The target is a MobA-like NTP transferase domain-containing protein from Gammaproteobacteria.

Target sequence: MTAVVLAGDRSKSDALVERSGAGAKALLDLGGEPMVLRVLRALGEARGVRRVVLAGPEREAVDRAPALVEYLEGAAVEWQPPQLSPSTSAFEVMQQLPAEEPVLLTTADHPLLTAEIVDAFARQSLAADVDVTVGLAPHALVLEAYPGIRKTVLRFSDGEFCGCNLFAFLTPEGRSVANFWRRIEQQRKKPLRVISMLGWWAVIRYRLGLLPLEEALAKLGKRLGLRIRAVVLPYANAAIDVDSIADLDLVKTTIDDPR

Starting minibinder: DLEEIKELVDEAYEIVSIMTNTDPDSEIYKILKETLEMMADFLLEIYKKSGDSSKKAIVAILYILVKSIVSAGSSGRKKVLKIFKLFYERYRR

Backbone model:
């Protein structure tokens, strides 16, 4: 698979970036190196990933990160400039790839990603015989490993899950979701549009705890003309991203004490 | 388009029918009411963006019916539901 890492910042006035002194969120220091390098290494060590495209940060910020520059020179990683939005970056990169090339999409704020997680996701995604997959981790596992974590929980009738920022686009048809994502991302009330697509009755069932995960994905897939499946990943660390100072502190503590 | 509006009419009528027969103090009623409030916001967005006068009229009527249900007391909701049923039956034809 070709992996795409989204590393563009929407705003340079992000409080986390400003406090850190880093040129971009992807370049936040973790254990003496830029956060994005942990993601790139996990992808480079994964047997299911043959090349990596890094979409961002801006070239000026990259050039001020010597460890990243050195890694890009020595690895099968292509840097590309970020677009105005994550969805546009994903669309532009996938447009450049052969139509049949399976794509793994992730973000640069995922510093606990491992080659084992990437390979488990890639293998199950390729075996699923669908257009799109999304990586999820069991909430109970995440909470046990990281007590006190503040994480969005997806509560379905058949389980509770956390997002892993792992997506696979396995067919040319599956890549069309990037066009949909781009159009939705530009709208002021995009949550209402997504609700209307999934169905207002399905949202009621979800809120009542009466909607199974696979049925939710089947309904979304039907509206998009796509086969969509979840890959449930038994790795608590797959669900950890850095969006706040508290997340950064958690990750720093985890890296300093890898036990 | 007209198929999306048809689906909204179907879903709105079903939700309103269930809500009208649900205990107002229940968690189910609260969720149904909150969902209808969000749907009303979405209908207003469609109304403002539509250039088609026929679509605007259907959306406006649906918006008024949904807002009336959300705002009404128990007896008022039953009256509005009867009007909603007439609208639903005519629109579905």
């Amino acid at each position: 698979m070709t992996a795409v890492v989204l590393a563009g910042d929407r705003s340079k006035s992000d409080a986390l970036v400003e406090r850190s002194g880093a040129g971009a969120k992807a370049l936040l220091d973790l254990g003496g190196e830029p956060m994005v390098l942990r993601v790139l290494r996990a992808l480079g060590e994964a047997r299911g990933v043959r090349r990596v495209v890094l979409a961002g940060p801006e070239r000026e910020a990259v050039d001020r990160a010597p460890a990243l520059v050195e890694y890009l020179e020595g690895a099968a990683v292509e840097w590309q400039p970020p677009q105005l939005s994550p969805s546009t970056s994903a669309f532009e990169v996938m447009q450049q790839l052969p139509a049949e090339e399976p794509v793994l999409l992730t973000t640069a704020d995922h510093p606990l990603l491992t080659a084992e997680i990437v390979d488990a996701f890639a293998r199950q995604s390729l075996a699923a015989d669908v257009d799109v997959t999304v990586g999820l981790a069991p909430h109970a596992l995440v909470l046990e490993a990281y007590p006190g974590i503040r994480k969005t929980v997806l509560r379905f009738s058949d389980g509770e899950f956390c997002g892993c920022n792992l997506f696979a686009f396995l067919t040319p048809e599956g890549r069309s979701v990037a066009n949909f994502w781009r159009r939705i991302e530009q709208q002021r009330k995009k949550p209402l549009r997504v609700i209307s697509m999934l169905g207002w009755w399905a949202v009621i069932r979800y809120r009542l705890g009466l909607l199974p995960l696979e049925e939710a994905l089947a309904k979304l897939g039907k509206r998009l003309g796509l086969r969509i499946r979840a890959v449930v990943l038994p790795y608590a660390n797959a669900a950890i991203d850095v969006d706040s100072i508290a997340d950064l502190d958690l990750v720093k503590t985890t890296i300093d004490d890898p036990r | 388009d007209l198929e999306e509006i048809k689906e909204l009419v179907d879903e709105a009528y079903e939700i309103v029918s269930i809500m009208t027969n649900t205990d107002p103090d229940s968690e189910i009623y609260k969720i149904l009411k909150e969902t209808l409030e969000m749907m009303a916001d979405f209908l207003l967005e469609i109304y403002k963006k539509s250039g088609d006068s026929s679509k605007k009229a259907i959306v406006a009527i649906l918006y008024i019916l949904v807002k009336s249900i959300v705002s009404a007391g128990s007896s008022g909701r039953k009256k509005v539901l009867k009007i909603f049923k007439l609208f639903y039956e005519r629109y579905r034809r």

All structures and effects described here come from computation, not from experiment.

## Two valines

What happens when the binder's Thr35 and Met39, which touch the target's Ile204 and Trp200 respectively, both become Val? Predicted affinity is much lower, and no reliable pose emerges. Valine is short and branches near the backbone, so it may lack reach or strain the helix.

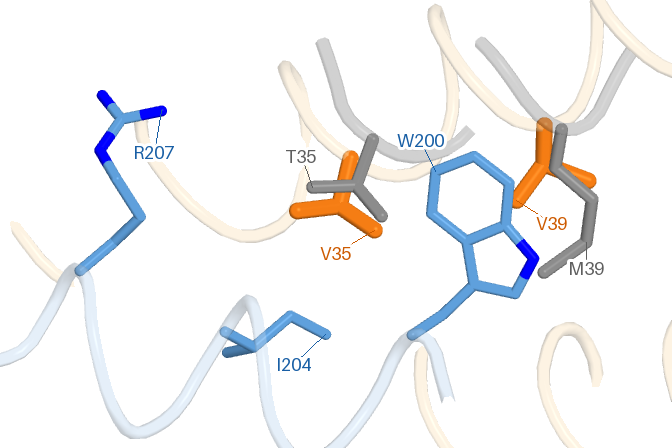
Thr35 to Val and Met39 to Val near Trp200, Ile204 and Arg207, with old side chains gray, new ones orange and target residues blue. In every panel, a dashed line is a polar contact in that particular model; the text counts only contacts that most of the models share.

## Polarity and charge

How about Ile28 to Asn with Glu45 to Lys, replacing residues that meet the target's Leu208 and Lys189? Predicted affinity is lower, and the binder's placement is uncertain. Asparagine probably suits a greasy neighbor poorly, and the two lysines may repel.

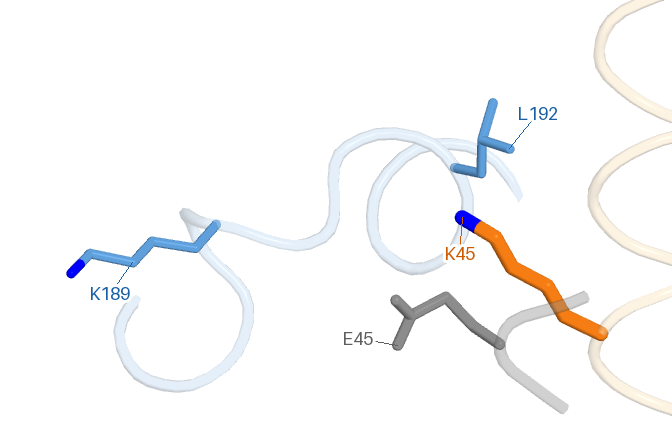
Glu45 to Lys beside the target's Lys189 and Leu192.

## Tryptophan and methionine

What do Glu11 to Trp and Phe42 to Met do? Glu11 hydrogen-bonds to the target backbone at Trp200 and Trp201, while Phe42 lies against Leu192, Arg193, Ser196 and Trp200. The pair has much lower predicted affinity and no dependable pose. Losing either the hydrogen-bond acceptor or the broad ring could be responsible.

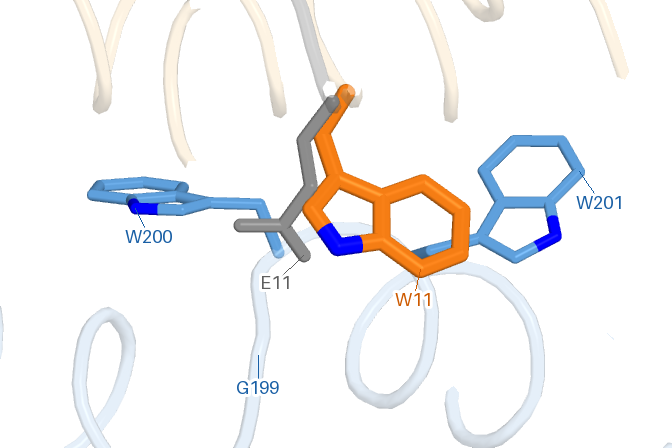
Glu11 to Trp, overlaid on the earlier pose, with the target's Gly199, Trp200 and Trp201.

## Redistributing bulk

What follows from Ile31 to Val and Thr35 to Phe? Both original residues touch the target's Ile204, and Ile31 also reaches Arg207 and Leu208.

Predicted affinity is much higher, making this the best design so far. Val31 gives up Ile204, while Phe35 spans Trp200, Val203, Ile204 and Arg207. The ring likely covers hydrophobic surface that threonine cannot, perhaps helped by its smaller neighbor. Elsewhere, the binder's Glu45 leaves Lys189, and its Lys49 now sits near the target's Lys190.

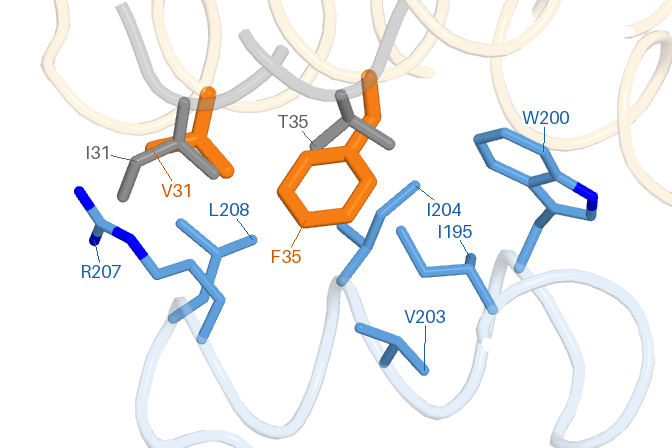
Thr35 to Phe and Ile31 to Val among the target's Trp200, Val203, Ile204, Arg207 and Leu208.

## Hydrophobic exchanges

Are Ile28 to Leu, at the target's Leu208, and Phe42 to Ile, at the patch around Leu192 and Trp200, even trades? Predicted affinity comes out much lower, with no trustworthy pose. Both substitutions stay hydrophobic, so shape presumably matters. Phe42 has now lost its ring in two weaker designs, though never alone.

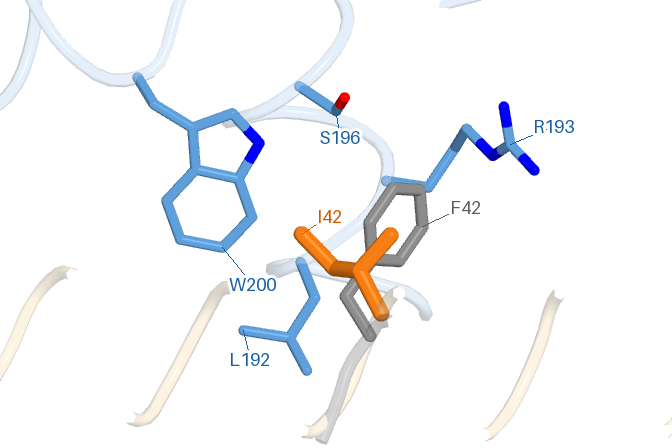
Phe42 to Ile, overlaid on the earlier pose, with the target's Leu192, Arg193, Ser196 and Trp200.

## Trimming glutamates

What comes of Glu4 to Asp and Glu11 to Ala? Glu4 forms a salt bridge with the target's Arg193, and Glu11 holds the backbone of Trp200 and Trp201.

The result is lower predicted affinity. Asp4 only grazes Ser196, and Ala11 touches Trp201 without the hydrogen bonds. The binder's Glu7 takes over the bond to Trp200, apparently not enough to compensate, and its Lys49 approaches the like-charged Arg193.

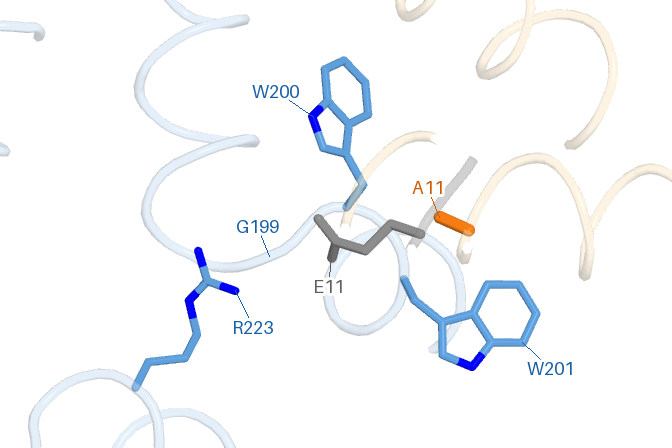
Glu11 to Ala near the target's Gly199, Trp200, Trp201 and Arg223.

## Around Trp200

How does Glu11 to Trp fare alongside Met39 to Val, given that both original residues touch the target's Trp200? Predicted affinity is much lower, and the model cannot settle on a pose. Lost hydrogen bonds and a shorter reach toward the ring are both plausible causes.

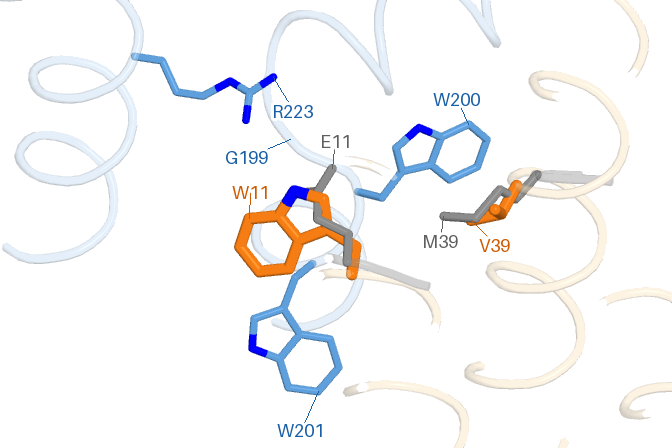
Glu11 to Trp and Met39 to Val, overlaid on the earlier pose, with the target's Gly199, Trp200, Trp201 and Arg223.

## Rearranging charges

What about Glu7 to Tyr and Lys49 to Glu? Glu7 pairs with the target's Arg223, and Lys49 lies near its Lys190.

With higher predicted affinity, this becomes the best design so far. Glu49 forms salt bridges with Lys190 and Arg193. Tyr7 only brushes Arg223, but the binder's Glu11 picks up that salt bridge. Turning repulsion into attraction at position 49 is the likeliest explanation.

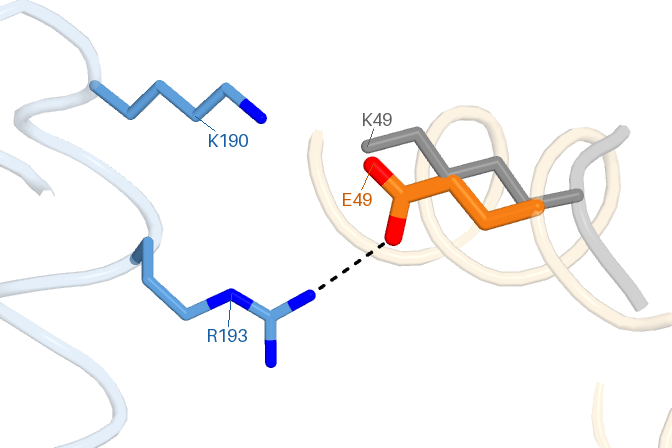
Lys49 to Glu facing the target's Lys190 and Arg193.

## One carbon shorter

Does it matter if Glu4, paired with the target's Arg193, becomes Asp while Ile28, against Leu208, becomes Val? Predicted affinity is about the same, so neither is kept. Val28 still reaches Leu208, and Asp4 has no lasting contact. Glu4's salt bridge seems dispensable, at least with Glu49 present.

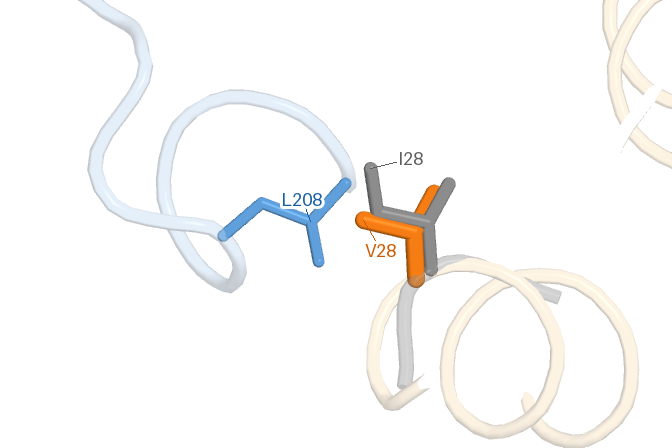
Ile28 to Val next to the target's Leu208.

## Along the first helix

What is the effect of Glu11 to Trp with Ile15 to Met? Glu11 now engages both the target backbone and Arg223, and Ile15 rests on Trp201 and Ile204.

Here predicted affinity is much lower. Met15 keeps both partners, but Trp11 merely lies against Trp201, and the binder's Ile28 loses Leu208. All three designs with Trp11 fare poorly, suggesting that a ring cannot replace the carboxylate's polar bonds.

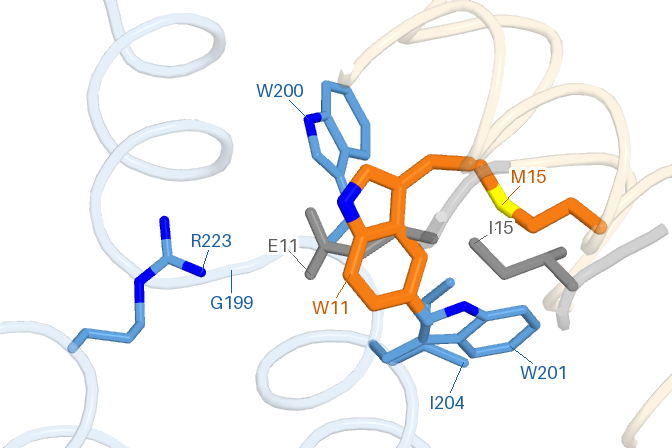
Glu11 to Trp and Ile15 to Met with the target's Gly199, Trp200, Trp201, Ile204 and Arg223.

## Moving a tyrosine

What if Tyr7, skimming the target's Arg223, reverts to Glu, and Phe42, in the patch beside Trp200, becomes Tyr? Predicted affinity hardly changes, and both are set aside. Glu7 regains its salt bridge, the binder's Glu4 loses its own, and Tyr42 keeps all of phenylalanine's partners. Either ring appears to fit.

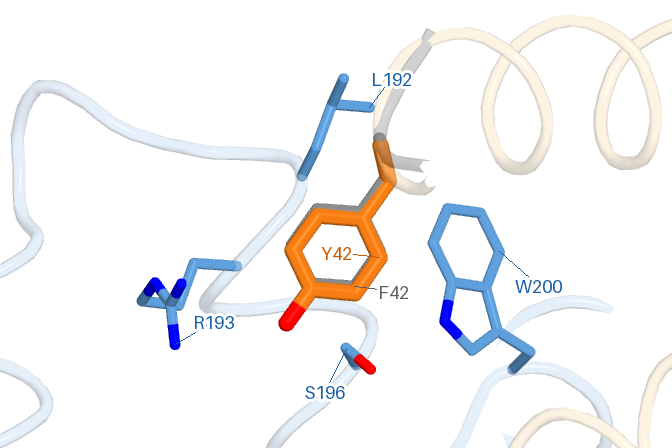
Phe42 to Tyr among the target's Leu192, Arg193, Ser196 and Trp200.

## A ring and an acid

How do Leu8 to Phe and Val31 to Asp play out, where leucine touches the target's Trp200 and valine touches Arg207 and Leu208? They give much lower predicted affinity and no convincing pose. Phe8 may crowd the tryptophan, or Asp31 may be costly to bury against leucine despite the nearby arginine.

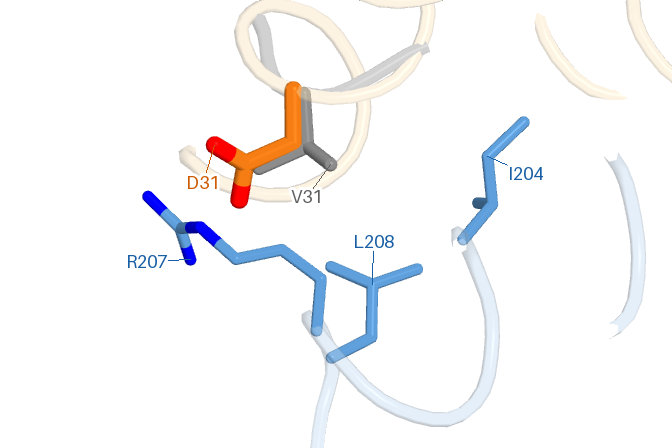
Val31 to Asp, overlaid on the earlier pose, with the target's Ile204, Arg207 and Leu208.

## Around Trp201

What results from combining Asp1 to Gly, Glu11 to Asp, Ile18 to Phe and Leu32 to Met? Asp1 has no stable contact. The other three all meet the target's Trp201, and Leu32 also touches Ile204.

Predicted affinity is higher, and all four enter the best design so far. Asp11 retains the Arg223 salt bridge and the Trp200 backbone bond, though not the one to Trp201. Asp11, Phe18 and Met32 all lie against Trp201, Gly1 stays free, and the binder's Ile15 gains Trp200. A closer fit around the tryptophans may outweigh several lost contacts, but no single substitution can be credited.

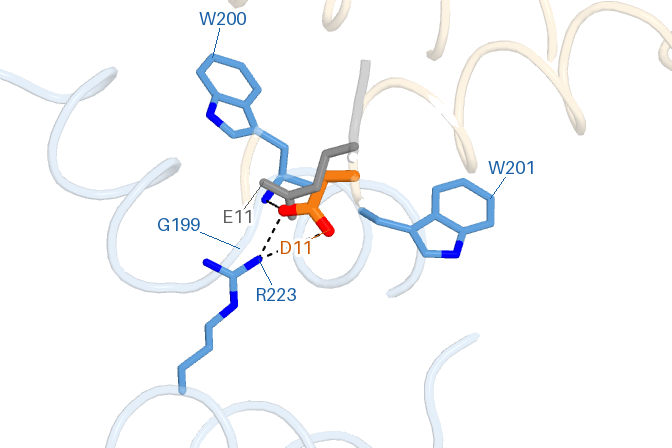
Glu11 to Asp beside the target's Gly199, Trp200, Trp201 and Arg223.

## Beside Leu192

Do Asp41 to Glu and Phe42 to Tyr make a difference? Asp41 scarcely reaches the target's Leu192, which Phe42 covers along with Arg193, Ser196 and Trp200. Predicted affinity is essentially unchanged, so neither is adopted. Glu41 rests on Leu192 to no evident benefit, and Tyr42 again matches phenylalanine's contacts.

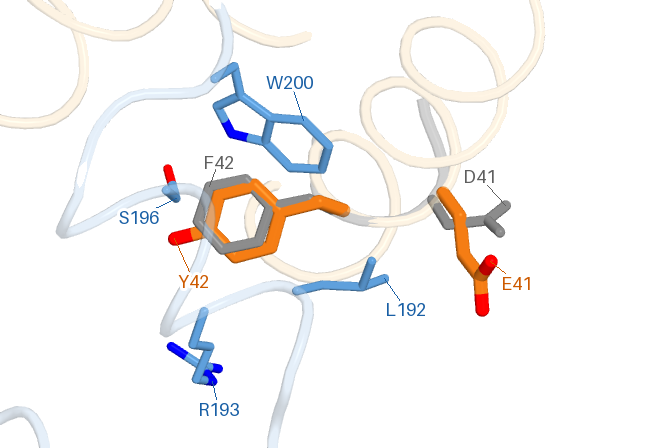
Phe42 to Tyr and Asp41 to Glu with the target's Leu192, Arg193, Ser196 and Trp200.

## What the target wants

The overall best is the design that introduces Gly1, Asp11, Phe18 and Met32, on top of Tyr7, Val31, Phe35 and Glu49. Its interface is modelled confidently, and its predicted affinity is much higher than at the start.

Final sequence: GLEEIKYLVDDAYEIVSFMTNTDPDSEIYKVMKEFLEMMADFLLEIYKESGDSSKKAIVAILYILVKSIVSAGSSGRKKVLKIFKLFYERYRR

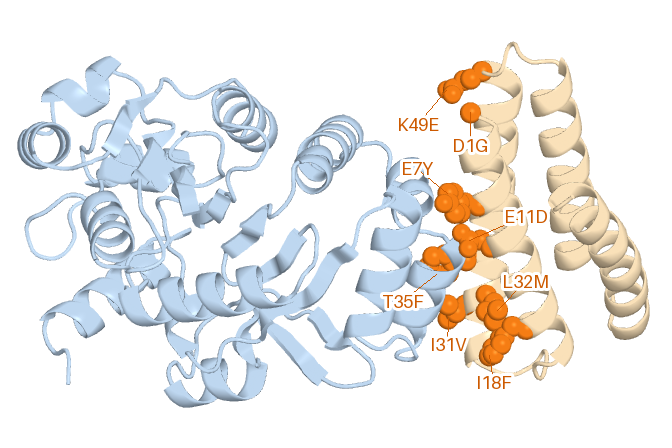
The final complex, with the target pale blue, the binder pale orange and side chains that differ from the start as orange spheres.

The predictions favor hydrophobic cover for the target's Trp200, Trp201, Ile204 and Leu208. On the binder, that means Phe35 beside a compact Val31, Phe or Tyr at 42, and Ile or Val at 28. Leu8, Met38 and Met39 meet Trp200, while Ile15, Phe18 and Met32 surround Trp201.

They also favor acids at two binder positions: Asp or Glu at 11, for the Trp200 backbone and Arg223, and Glu at 49, which joins Glu45 in pairing with Arg193. Positions 4, 7 and 41 look more forgiving.

Although these substitutions were only tried in combination, the predictions argue against removing the acid at 11 or the ring at 42, shortening Met39, placing polar residues at 28 or 31, and pointing lysines at the target's basic patch.